Student: The target is the manganese transport regulator from Bacillales. Where does this antibody Fv sit on it?

Target: MKHVIPISSKRYILEIYLLQEAHGHATISGIAKVLRVTVSAASKMAGKLKTDGYIHFQPYGTVTLTKAGLEIAKKLFQDHQVLMEFYQIIGVEEKLIKKKVREVEMHIGTEVVFKIKSFIENHKKNA

Starting Fv: VH: QVQLVQSGAEVKKPGASVKVSCKASGYTFDYASINWMRQAPGQGLEWMGWIYAYTGDTKYADKFQGRVTFTLDTSISTAYMELSRLRSDDTAVYYCARPNFIDGGPLAYWGQGTLVTVSS VL: DVVMTQSPLSLPVTLGQPASISCRSSQSLVNSGGNSRLHWYLQKPGQSPQLLIYKVSNRYSGVPDRFSGSGSGTDFTLKISRVEAEDVGVYYCMQSIEETSTFGQGTKLEIK

Modelled complex:
């Protein structure tokens, strides 16, 4: 990885991706809503992400990912899905899976998620 | 693989309501905009709106505002479209669709369609 | 609302020949990231619509390479390099630039 990306930046990048793919773009108010932060906090972080080259950001609160931001977001989303499936397989209560995955997904690391993915594929073959 | 399975065909009288279900498989339902479209016999596709599972927010096309309601039951990964005060010109096949978040834009996966016939 | 206008609405084509379908929007479809949110769908007789091309020029998984999309801004084109019998159906363009979506009227492709 060329650059160390803060965990808070990763969380924002992933959430912007989800909004963008659902609606064509993200808004500052939408980002604030899904992250449960103030509009002011979301706007400040958007400014930082723009400076770091991960988003396009306009004064009207419209946000889209750059190519670099999109690449990071797709990888984070793929890891999210692996962890969701893993928690289901190991018997985490359905209503808790999303919450528990969100608590670890930015910390767990790509190498570990890759091993988890391999485990899932072997589990499917042997079931 | 994502599948969208819709409820079966319905026959309704003018003035009634209809509720069509759309059950999704896979782990990305909670993040999807579930879009609803309809197609009258021999006519083109018409977008009706979406419900965003992640927030519960809805958007309705102006033509349907006040007559259509989208709802969710996230525990069973199911979206619903209810159209009220039905008229004969609401006879159509109704479709749900959702994004593929890896690629494919907003309407990558489509349901099989639900025929709603409104006749006296 | 963004109005999408397709032409032609009826397209009879000789098997093996090229076909071209035009789609025009009443407003620019370019988002703040510079990407146009224009998509193409095929509805074969008796079937649900299926995605062919997303974001102007990206072929969806499983779509043959004889299908290509191009254009920018307000003018977009779907091309089929050699029409096959299985390509019969109605083609729709669709915009997704904002919170609303709009389909074109459809182009019915038939074999002469």
């Amino acid at each position: 990885m060329k650059h160390v990306i803060p965990i808070s930046s990763k969380r924002y990048i992933l959430e912007i991706y989800l909004l963008q793919e659902a609606h064509g773009h993200a808004t500052i108010s939408g980002i604030a809503k899904v992250l449960r932060v103030t509009v002011s906090a979301a706007s400040k972080m958007a400014g930082k992400l723009k400076t770091d080259g991960y988003i396009h950001f306009q004064p009207y609160g419209t946000v889209t990912l750059t190519k670099a931001g999109l690449e990071i977001a797709k990888k984070l989303f793929q890891d999210h899905q692996v962890l969701m499936e893993f928690y289901q397989i190991i018997g985490v209560e359905e209503k808790l899976i999303k919450k528990k995955v969100r608590e670890v997904e930015m910390h767990i690391g790509t190498e570990v998620v890759f091993k988890i993915k391999s485990f899932i594929e072997n589990h499917k073959k042997n079931a | 693989q994502v599948q969208l399975v819709q409820s079966g065909a319905e026959v309704k009288k003018p003035g009634a309501s209809v509720k069509v279900s759309c059950k999704a498989s896979g782990y990305t339902f909670d993040y999807a905009s579930i879009n609803w479209m309809r197609q009258a016999p021999g006519q083109g596709l018409e977008w009706m709106g979406w419900i965003y599972a992640y927030t519960g927010d809805t958007k309705y096309a102006d033509k349907f505002q006040g007559r259509v309601t989208f709802t969710l039951d996230t525990s069973i990964s199911t979206a619903y479209m209810e159209l009220s005060r039905l008229r004969s010109d609401d006879t159509a096949v109704y479709y749900c669709a959702r994004p593929n978040f890896i690629d494919g834009g907003p309407l990558a996966y489509w349901g099989q369609g639900t025929l709603v016939t409104v006749s006296s | 609302d963004v109005v999408m206008t397709q032409s032609p609405l009826s397209l009879p084509v000789t098997l093996g020949q090229p076909a071209s379908i035009s789609c025009r929007s009443s407003q620019s479809l370019v988002n703040s990231g510079g990407n146009s949110r224009l998509h193409w769908y095929l509805q074969k007789p008796g079937q649900s619509p299926q995605l062919l091309i997303y974001k102007v020029s990206n072929r969806y998984s499983g779509v043959p390479d004889r299908f290509s999309g191009s254009g920018s801004g307000t003018d977009f084109t779907l091309k089929i390099s050699r029409v096959e019998a299985e390509d019969v159906g109605v083609y729709y363009c669709m915009q997704s630039i904002e919170e609303t979506s709009t389909f074109g009227q459809g182009t019915k492709l038939e074999i002469k």

Tutor: On helices and loops around Glu21, Ala22 and His23, reaching to Thr64, Phe77 and Lys98. All structures and outcomes here are a model's predictions, not laboratory measurements. Antibody residues are marked HC or LC for heavy or light chain and numbered sequentially along each; unmarked residues are the target's.

Student: What does glycine in place of HC Ile102 do?

Tutor: The modelled interaction gets stronger, making this mutant the current lead. Isoleucine lies against Phe77 and Gln78, whereas glycine hydrogen-bonds to Glu21 through its backbone. Its flexibility may let the loop settle there.

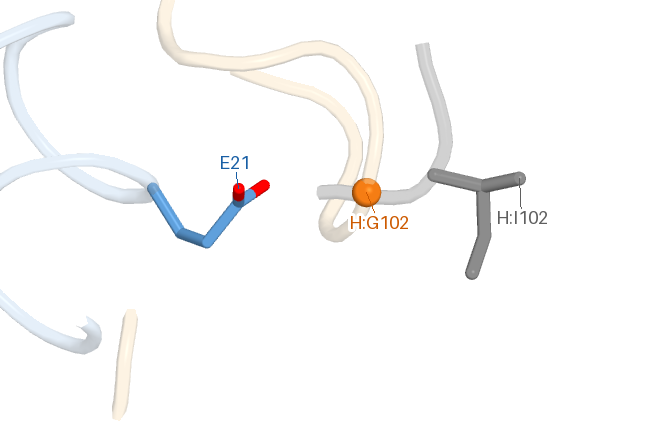
Glycine in place of HC Ile102 near Glu21, with old side chains gray, new ones orange and target residues blue. Each close-up shows one of several predicted models, with close polar atoms joined by dashes; only those that persist from model to model count as bonds in the text.

Student: And histidine in place of HC Gly104?

Tutor: That is expected to hurt badly. The glycine backbone bonds to Glu21, and with histidine no reliable complex emerges. Perhaps the loop has no room for a ring.

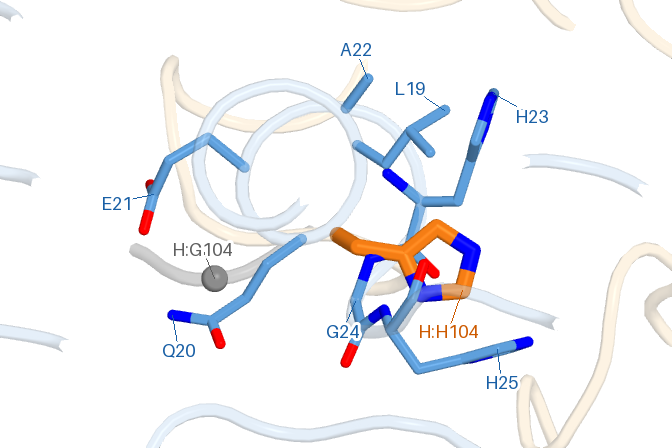
Histidine in place of HC Gly104, beside target residues Leu19 through His25.

Student: What about valine in place of HC Ala32, with aspartate in place of HC Gly56?

Tutor: Together they strengthen the modelled interaction, and both are kept. Neither old residue touches the target consistently. Valine now reaches Ala22, plausibly filling a small nonpolar gap, and aspartate grazes Lys33. Either change could be responsible.

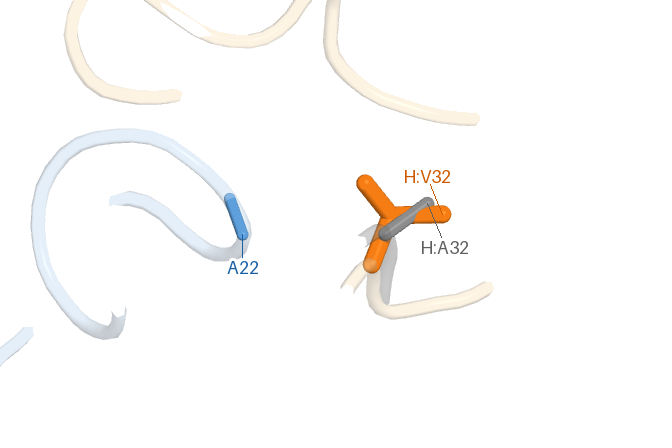
Valine in place of HC Ala32, with Ala22.

Student: Leucine in place of HC Tyr52, plus glycine in place of HC Pro99?

Tutor: The modelled interaction gets much weaker. Leucine meets Ala22 instead of covering Leu19 and His23, and glycine loses proline's contact with Ala22. The broad ring, proline's rigidity or both may matter.

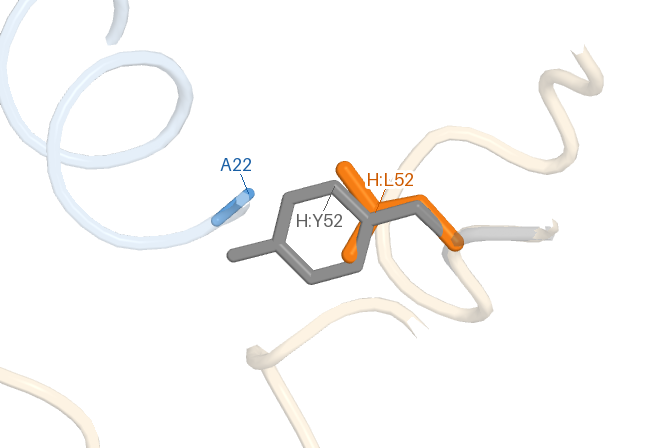
Leucine in place of HC Tyr52, with Ala22.

Student: How about tyrosine in place of HC Phe101 and leucine in place of HC Gly102?

Tutor: They are expected to hurt greatly. Phenylalanine nestles among Tyr17, Leu18, Glu21, Ala22 and Phe77, with glycine just brushing Glu21. The mutant cannot be placed with confidence, possibly because of the added bulk.

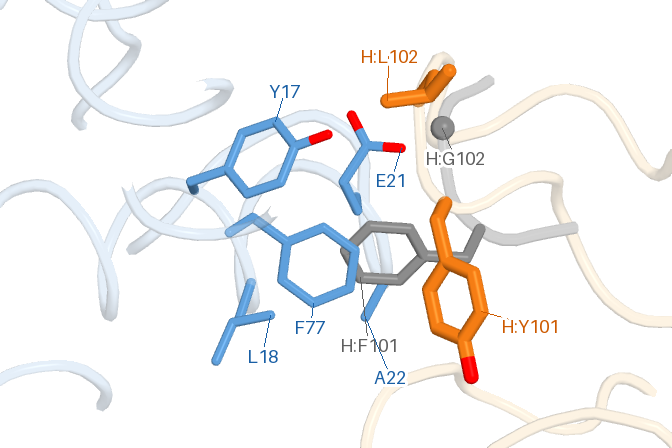
Tyrosine and leucine in place of HC Phe101 and HC Gly102, with Tyr17, Glu21 and Phe77.

Student: Glutamate in place of HC Tyr54, with phenylalanine in place of HC Asp57?

Tutor: This pair weakens the modelled interaction. Tyrosine hydrogen-bonds to Glu15 and Arg102 while touching Leu18, Leu19 and Val34; glutamate trades that for a salt bridge to Lys98. Phenylalanine rests on Gly30 and Lys33 but cannot keep aspartate's charge pairing with that lysine.

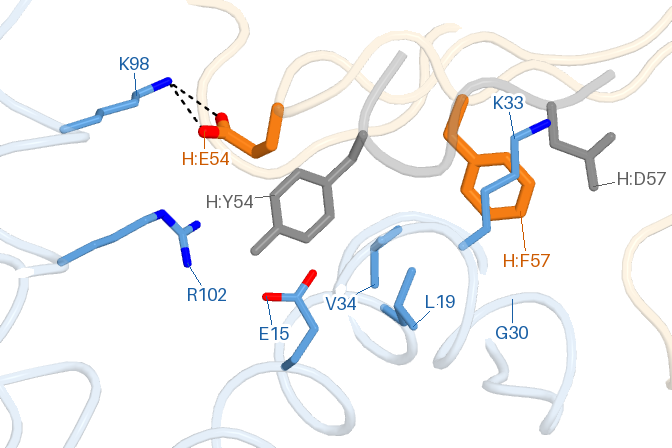
Glutamate and phenylalanine in place of HC Tyr54 and HC Asp57, with Glu15, Lys33, Lys98 and Arg102.

Student: What happens with phenylalanine in place of HC Tyr31 and asparagine in place of HC Gly104?

Tutor: A far weaker modelled interaction results, and the antibody shifts. Phenylalanine touches Leu18 and Phe77 but lacks the hydroxyl for tyrosine's bond to His80. Asparagine only skims Glu21 and Ala22, losing glycine's backbone bond to Glu21.

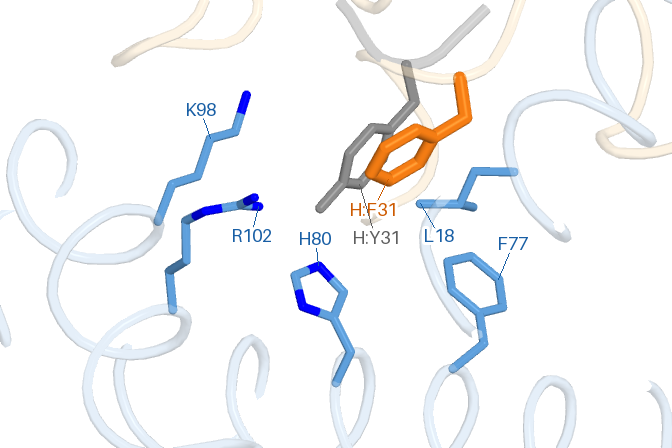
Phenylalanine in place of HC Tyr31, with Leu18, Phe77 and His80.

Student: And serine in place of HC Phe101?

Tutor: It is expected to hurt. Of the ring's neighbours, serine retains only a faint contact with Glu21. A small polar group probably cannot cover this largely hydrophobic patch.

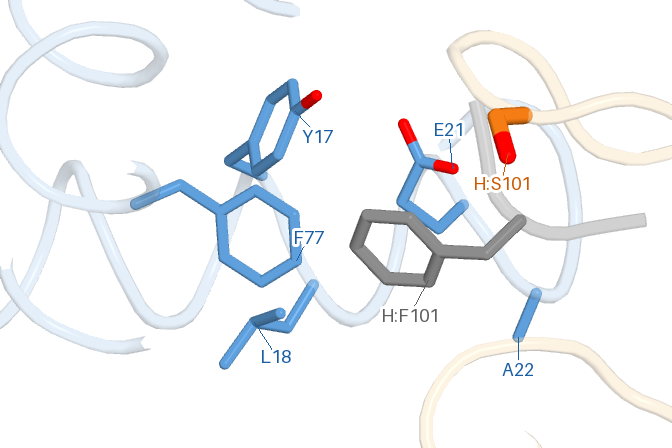
Serine in place of HC Phe101, with Tyr17, Leu18, Glu21, Ala22 and Phe77.

Student: What about histidine in place of LC Glu99?

Tutor: The modelled interaction weakens sharply. Glutamate lies along His25 and Thr27, while histidine sits against His23, and HC Ser33 loses its hydrogen bond to that residue. The new ring may disturb the heavy chain's fit.

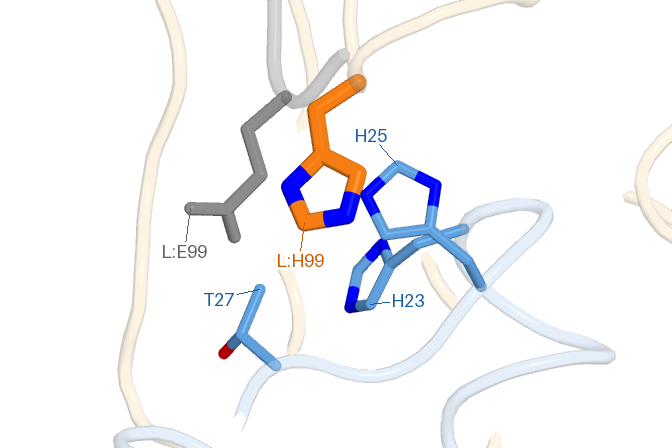
Histidine in place of LC Glu99, with His23, His25 and Thr27.

Student: Threonine in place of LC Ser32, and serine in place of LC Gly33?

Tutor: These are expected to hurt. Both positions still hydrogen-bond to Thr64, but threonine touches Gln58, giving up the original serine's contact with His56 and bond to the Thr62 backbone. Even modest bulk seems to alter how this loop sits.

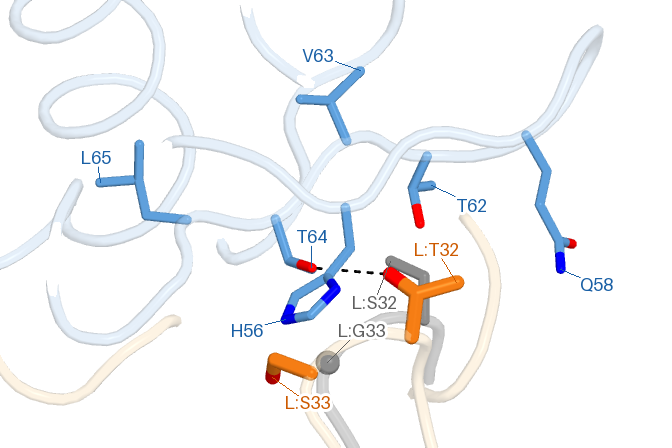
Threonine and serine in place of LC Ser32 and LC Gly33, with His56, Gln58, Thr62 and Thr64.

Student: And lysine in place of LC Gly33?

Tutor: The modelled interaction becomes far weaker, with no dependable placement. Glycine brings its backbone close enough to bond to Thr64, an approach that a long, charged side chain may obstruct.

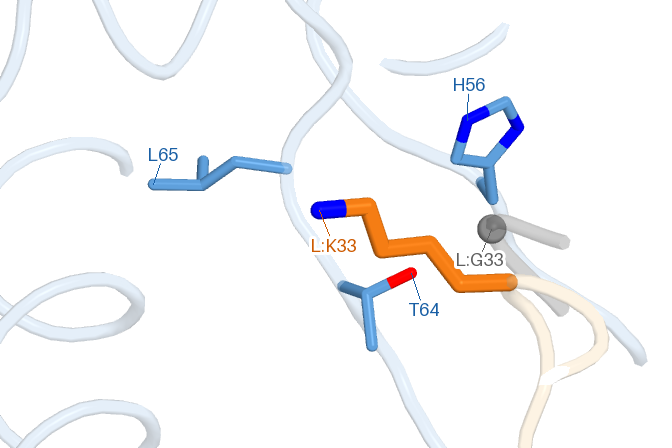
Lysine in place of LC Gly33, with His56, Thr64 and Leu65.

Student: What does lysine in place of HC Asp103 do?

Tutor: It is expected to hurt severely, leaving the complex uncertain. A positive charge near Glu21 sounds attractive, but aspartate bonds to that residue through its backbone. Its side chain may help maintain the loop's shape.

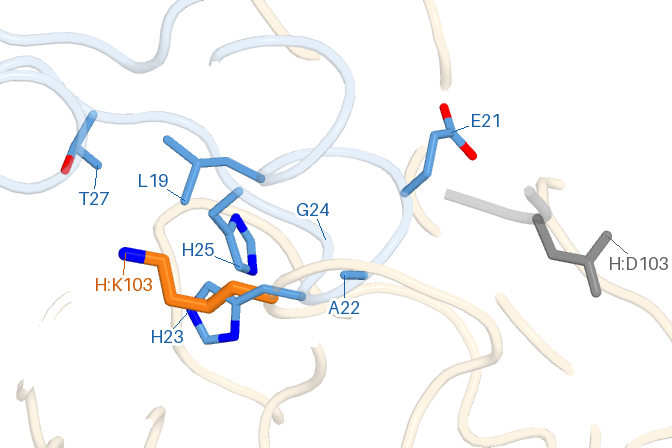
Lysine in place of HC Asp103, with Glu21, Ala22 and His23.

Student: Lysine in place of HC Asn100, with aspartate in place of LC Asn31?

Tutor: The modelled interaction gets stronger, and both changes join the current lead. Before and after, the HC position only grazes Glu21 and the LC position Thr64, so the contacts don't explain the gain.

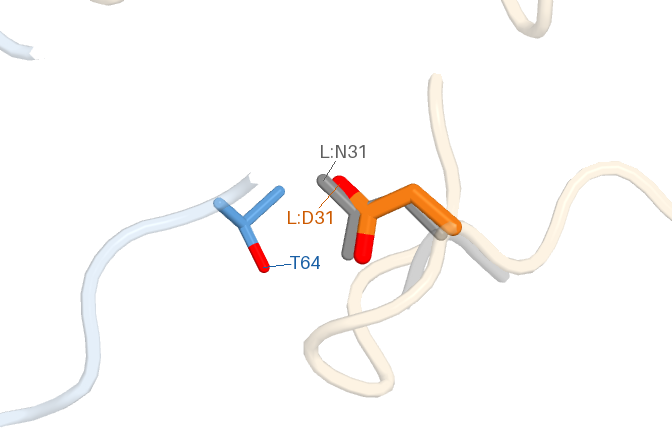
Aspartate in place of LC Asn31, with Thr64.

Student: How about glutamate in place of HC Thr55 and histidine in place of LC Arg37?

Tutor: The modelled interaction is about the same, so neither is kept. Glutamate exchanges threonine's contact with Gly30 for one with Val34 and salt bridges to Lys98 and Arg102. However, it approaches the negative Glu15, which loses its bond to HC Tyr54, so the effects may cancel. Histidine preserves arginine's bond to the Gly24 backbone.

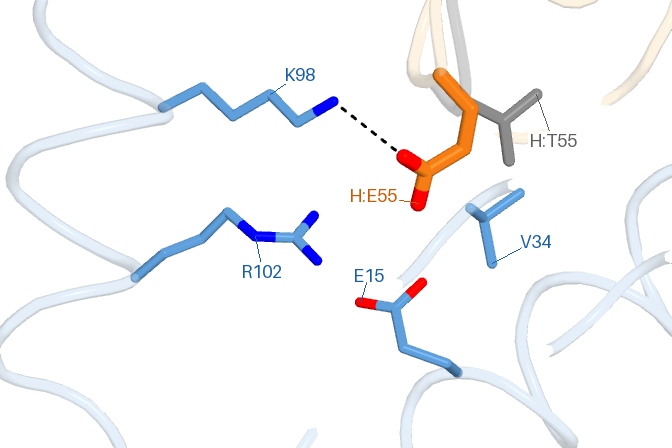
Glutamate in place of HC Thr55, with Glu15, Val34, Lys98 and Arg102.

Student: And serine in place of HC Thr55?

Tutor: Little difference is expected, and the current lead stands. Threonine rests on Gly30, while serine lightly brushes Gly30, Lys33 and Val34. The methyl group apparently contributes little.

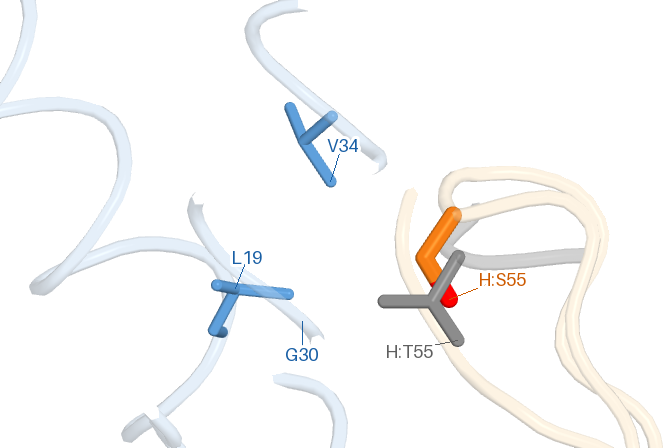
Serine in place of HC Thr55, with Leu19, Gly30 and Val34.

Student: Glutamine in place of HC Asp30, plus tyrosine in place of HC Phe101?

Tutor: That makes the modelled interaction weaker. Neutral glutamine loses the salt bridge to Lys98 and scarcely reaches Met84. Tyrosine stays against Tyr17, Ala22 and Phe77 but lets go of Leu18 and Glu21. Either loss could account for it.

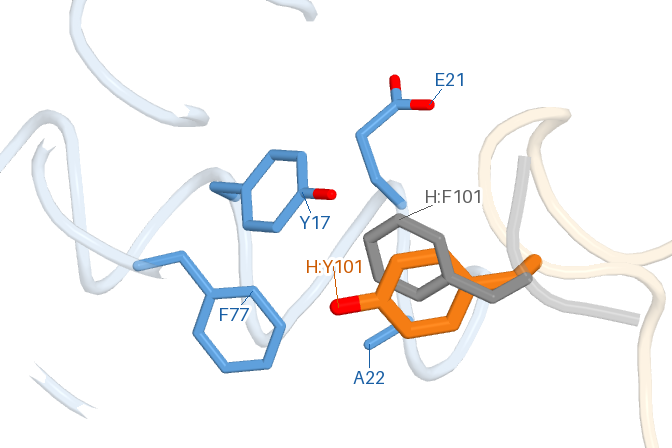
Tyrosine in place of HC Phe101, with Tyr17, Glu21, Ala22 and Phe77.

Student: What about phenylalanine in place of HC Val32 and histidine in place of HC Asp103?

Tutor: They are expected to hurt a great deal. Valine touches Ala22 and the aspartate backbone bonds to Glu21, but the mutant finds no convincing arrangement. Either ring might crowd this region.

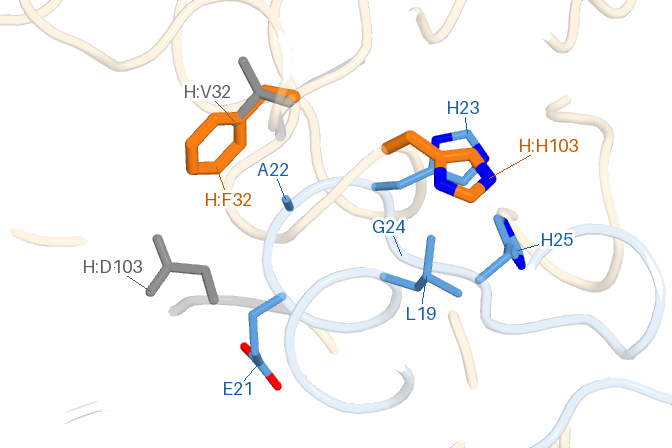
Phenylalanine and histidine in place of HC Val32 and HC Asp103, with Glu21, Ala22 and His23.

Student: Which design comes out best overall?

Tutor: The one carrying HC Val32, HC Asp56, HC Lys100, HC Gly102 and LC Asp31. Its modelled interaction is far stronger than the starting design's, and its interface is confidently predicted.

Best Fv: VH: QVQLVQSGAEVKKPGASVKVSCKASGYTFDYVSINWMRQAPGQGLEWMGWIYAYTDDTKYADKFQGRVTFTLDTSISTAYMELSRLRSDDTAVYYCARPKFGDGGPLAYWGQGTLVTVSS VL: DVVMTQSPLSLPVTLGQPASISCRSSQSLVDSGGNSRLHWYLQKPGQSPQLLIYKVSNRYSGVPDRFSGSGSGTDFTLKISRVEAEDVGVYYCMQSIEETSTFGQGTKLEIK

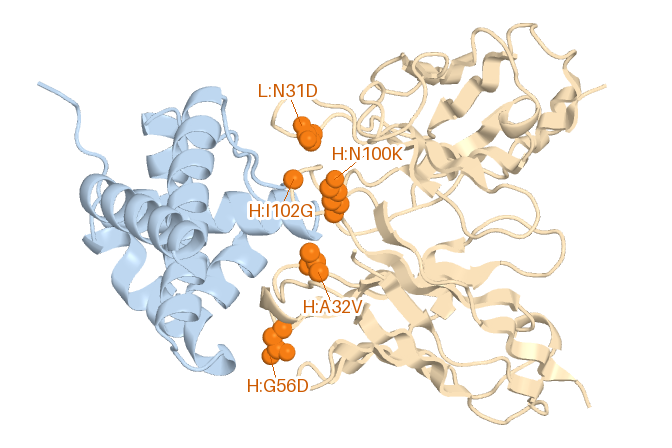
The whole final complex, target pale blue and antibody pale orange, with side chains that differ from the start as orange spheres.

Student: So what does this target want from a binder?

Tutor: The predictions favor a loop that offers its backbone to Glu21, through HC Gly102, HC Asp103 and HC Gly104, beside a hydrophobic ring, HC Phe101, covering Tyr17, Leu18 and Phe77. Tyrosines supply packing and hydrogen bonds: HC Tyr31 bonds to His80, HC Tyr52 covers Leu19 and His23, and HC Tyr54 links Glu15 and Arg102. Acidic HC Asp30 and HC Asp57 pair with Lys98 and Lys33, and compact HC Val32 meets Ala22. Many of these preferences rest on paired changes, so their individual weights are uncertain.

On the light chain, the predictions favor small LC Ser32 and LC Gly33 at Thr64, and LC Glu99 along His25 and Thr27. HC Thr55 tolerates some variation. They argue against shrinking the aromatic residues, reversing the charge of HC Asp103, or adding bulk where glycines bring the backbone up to the target.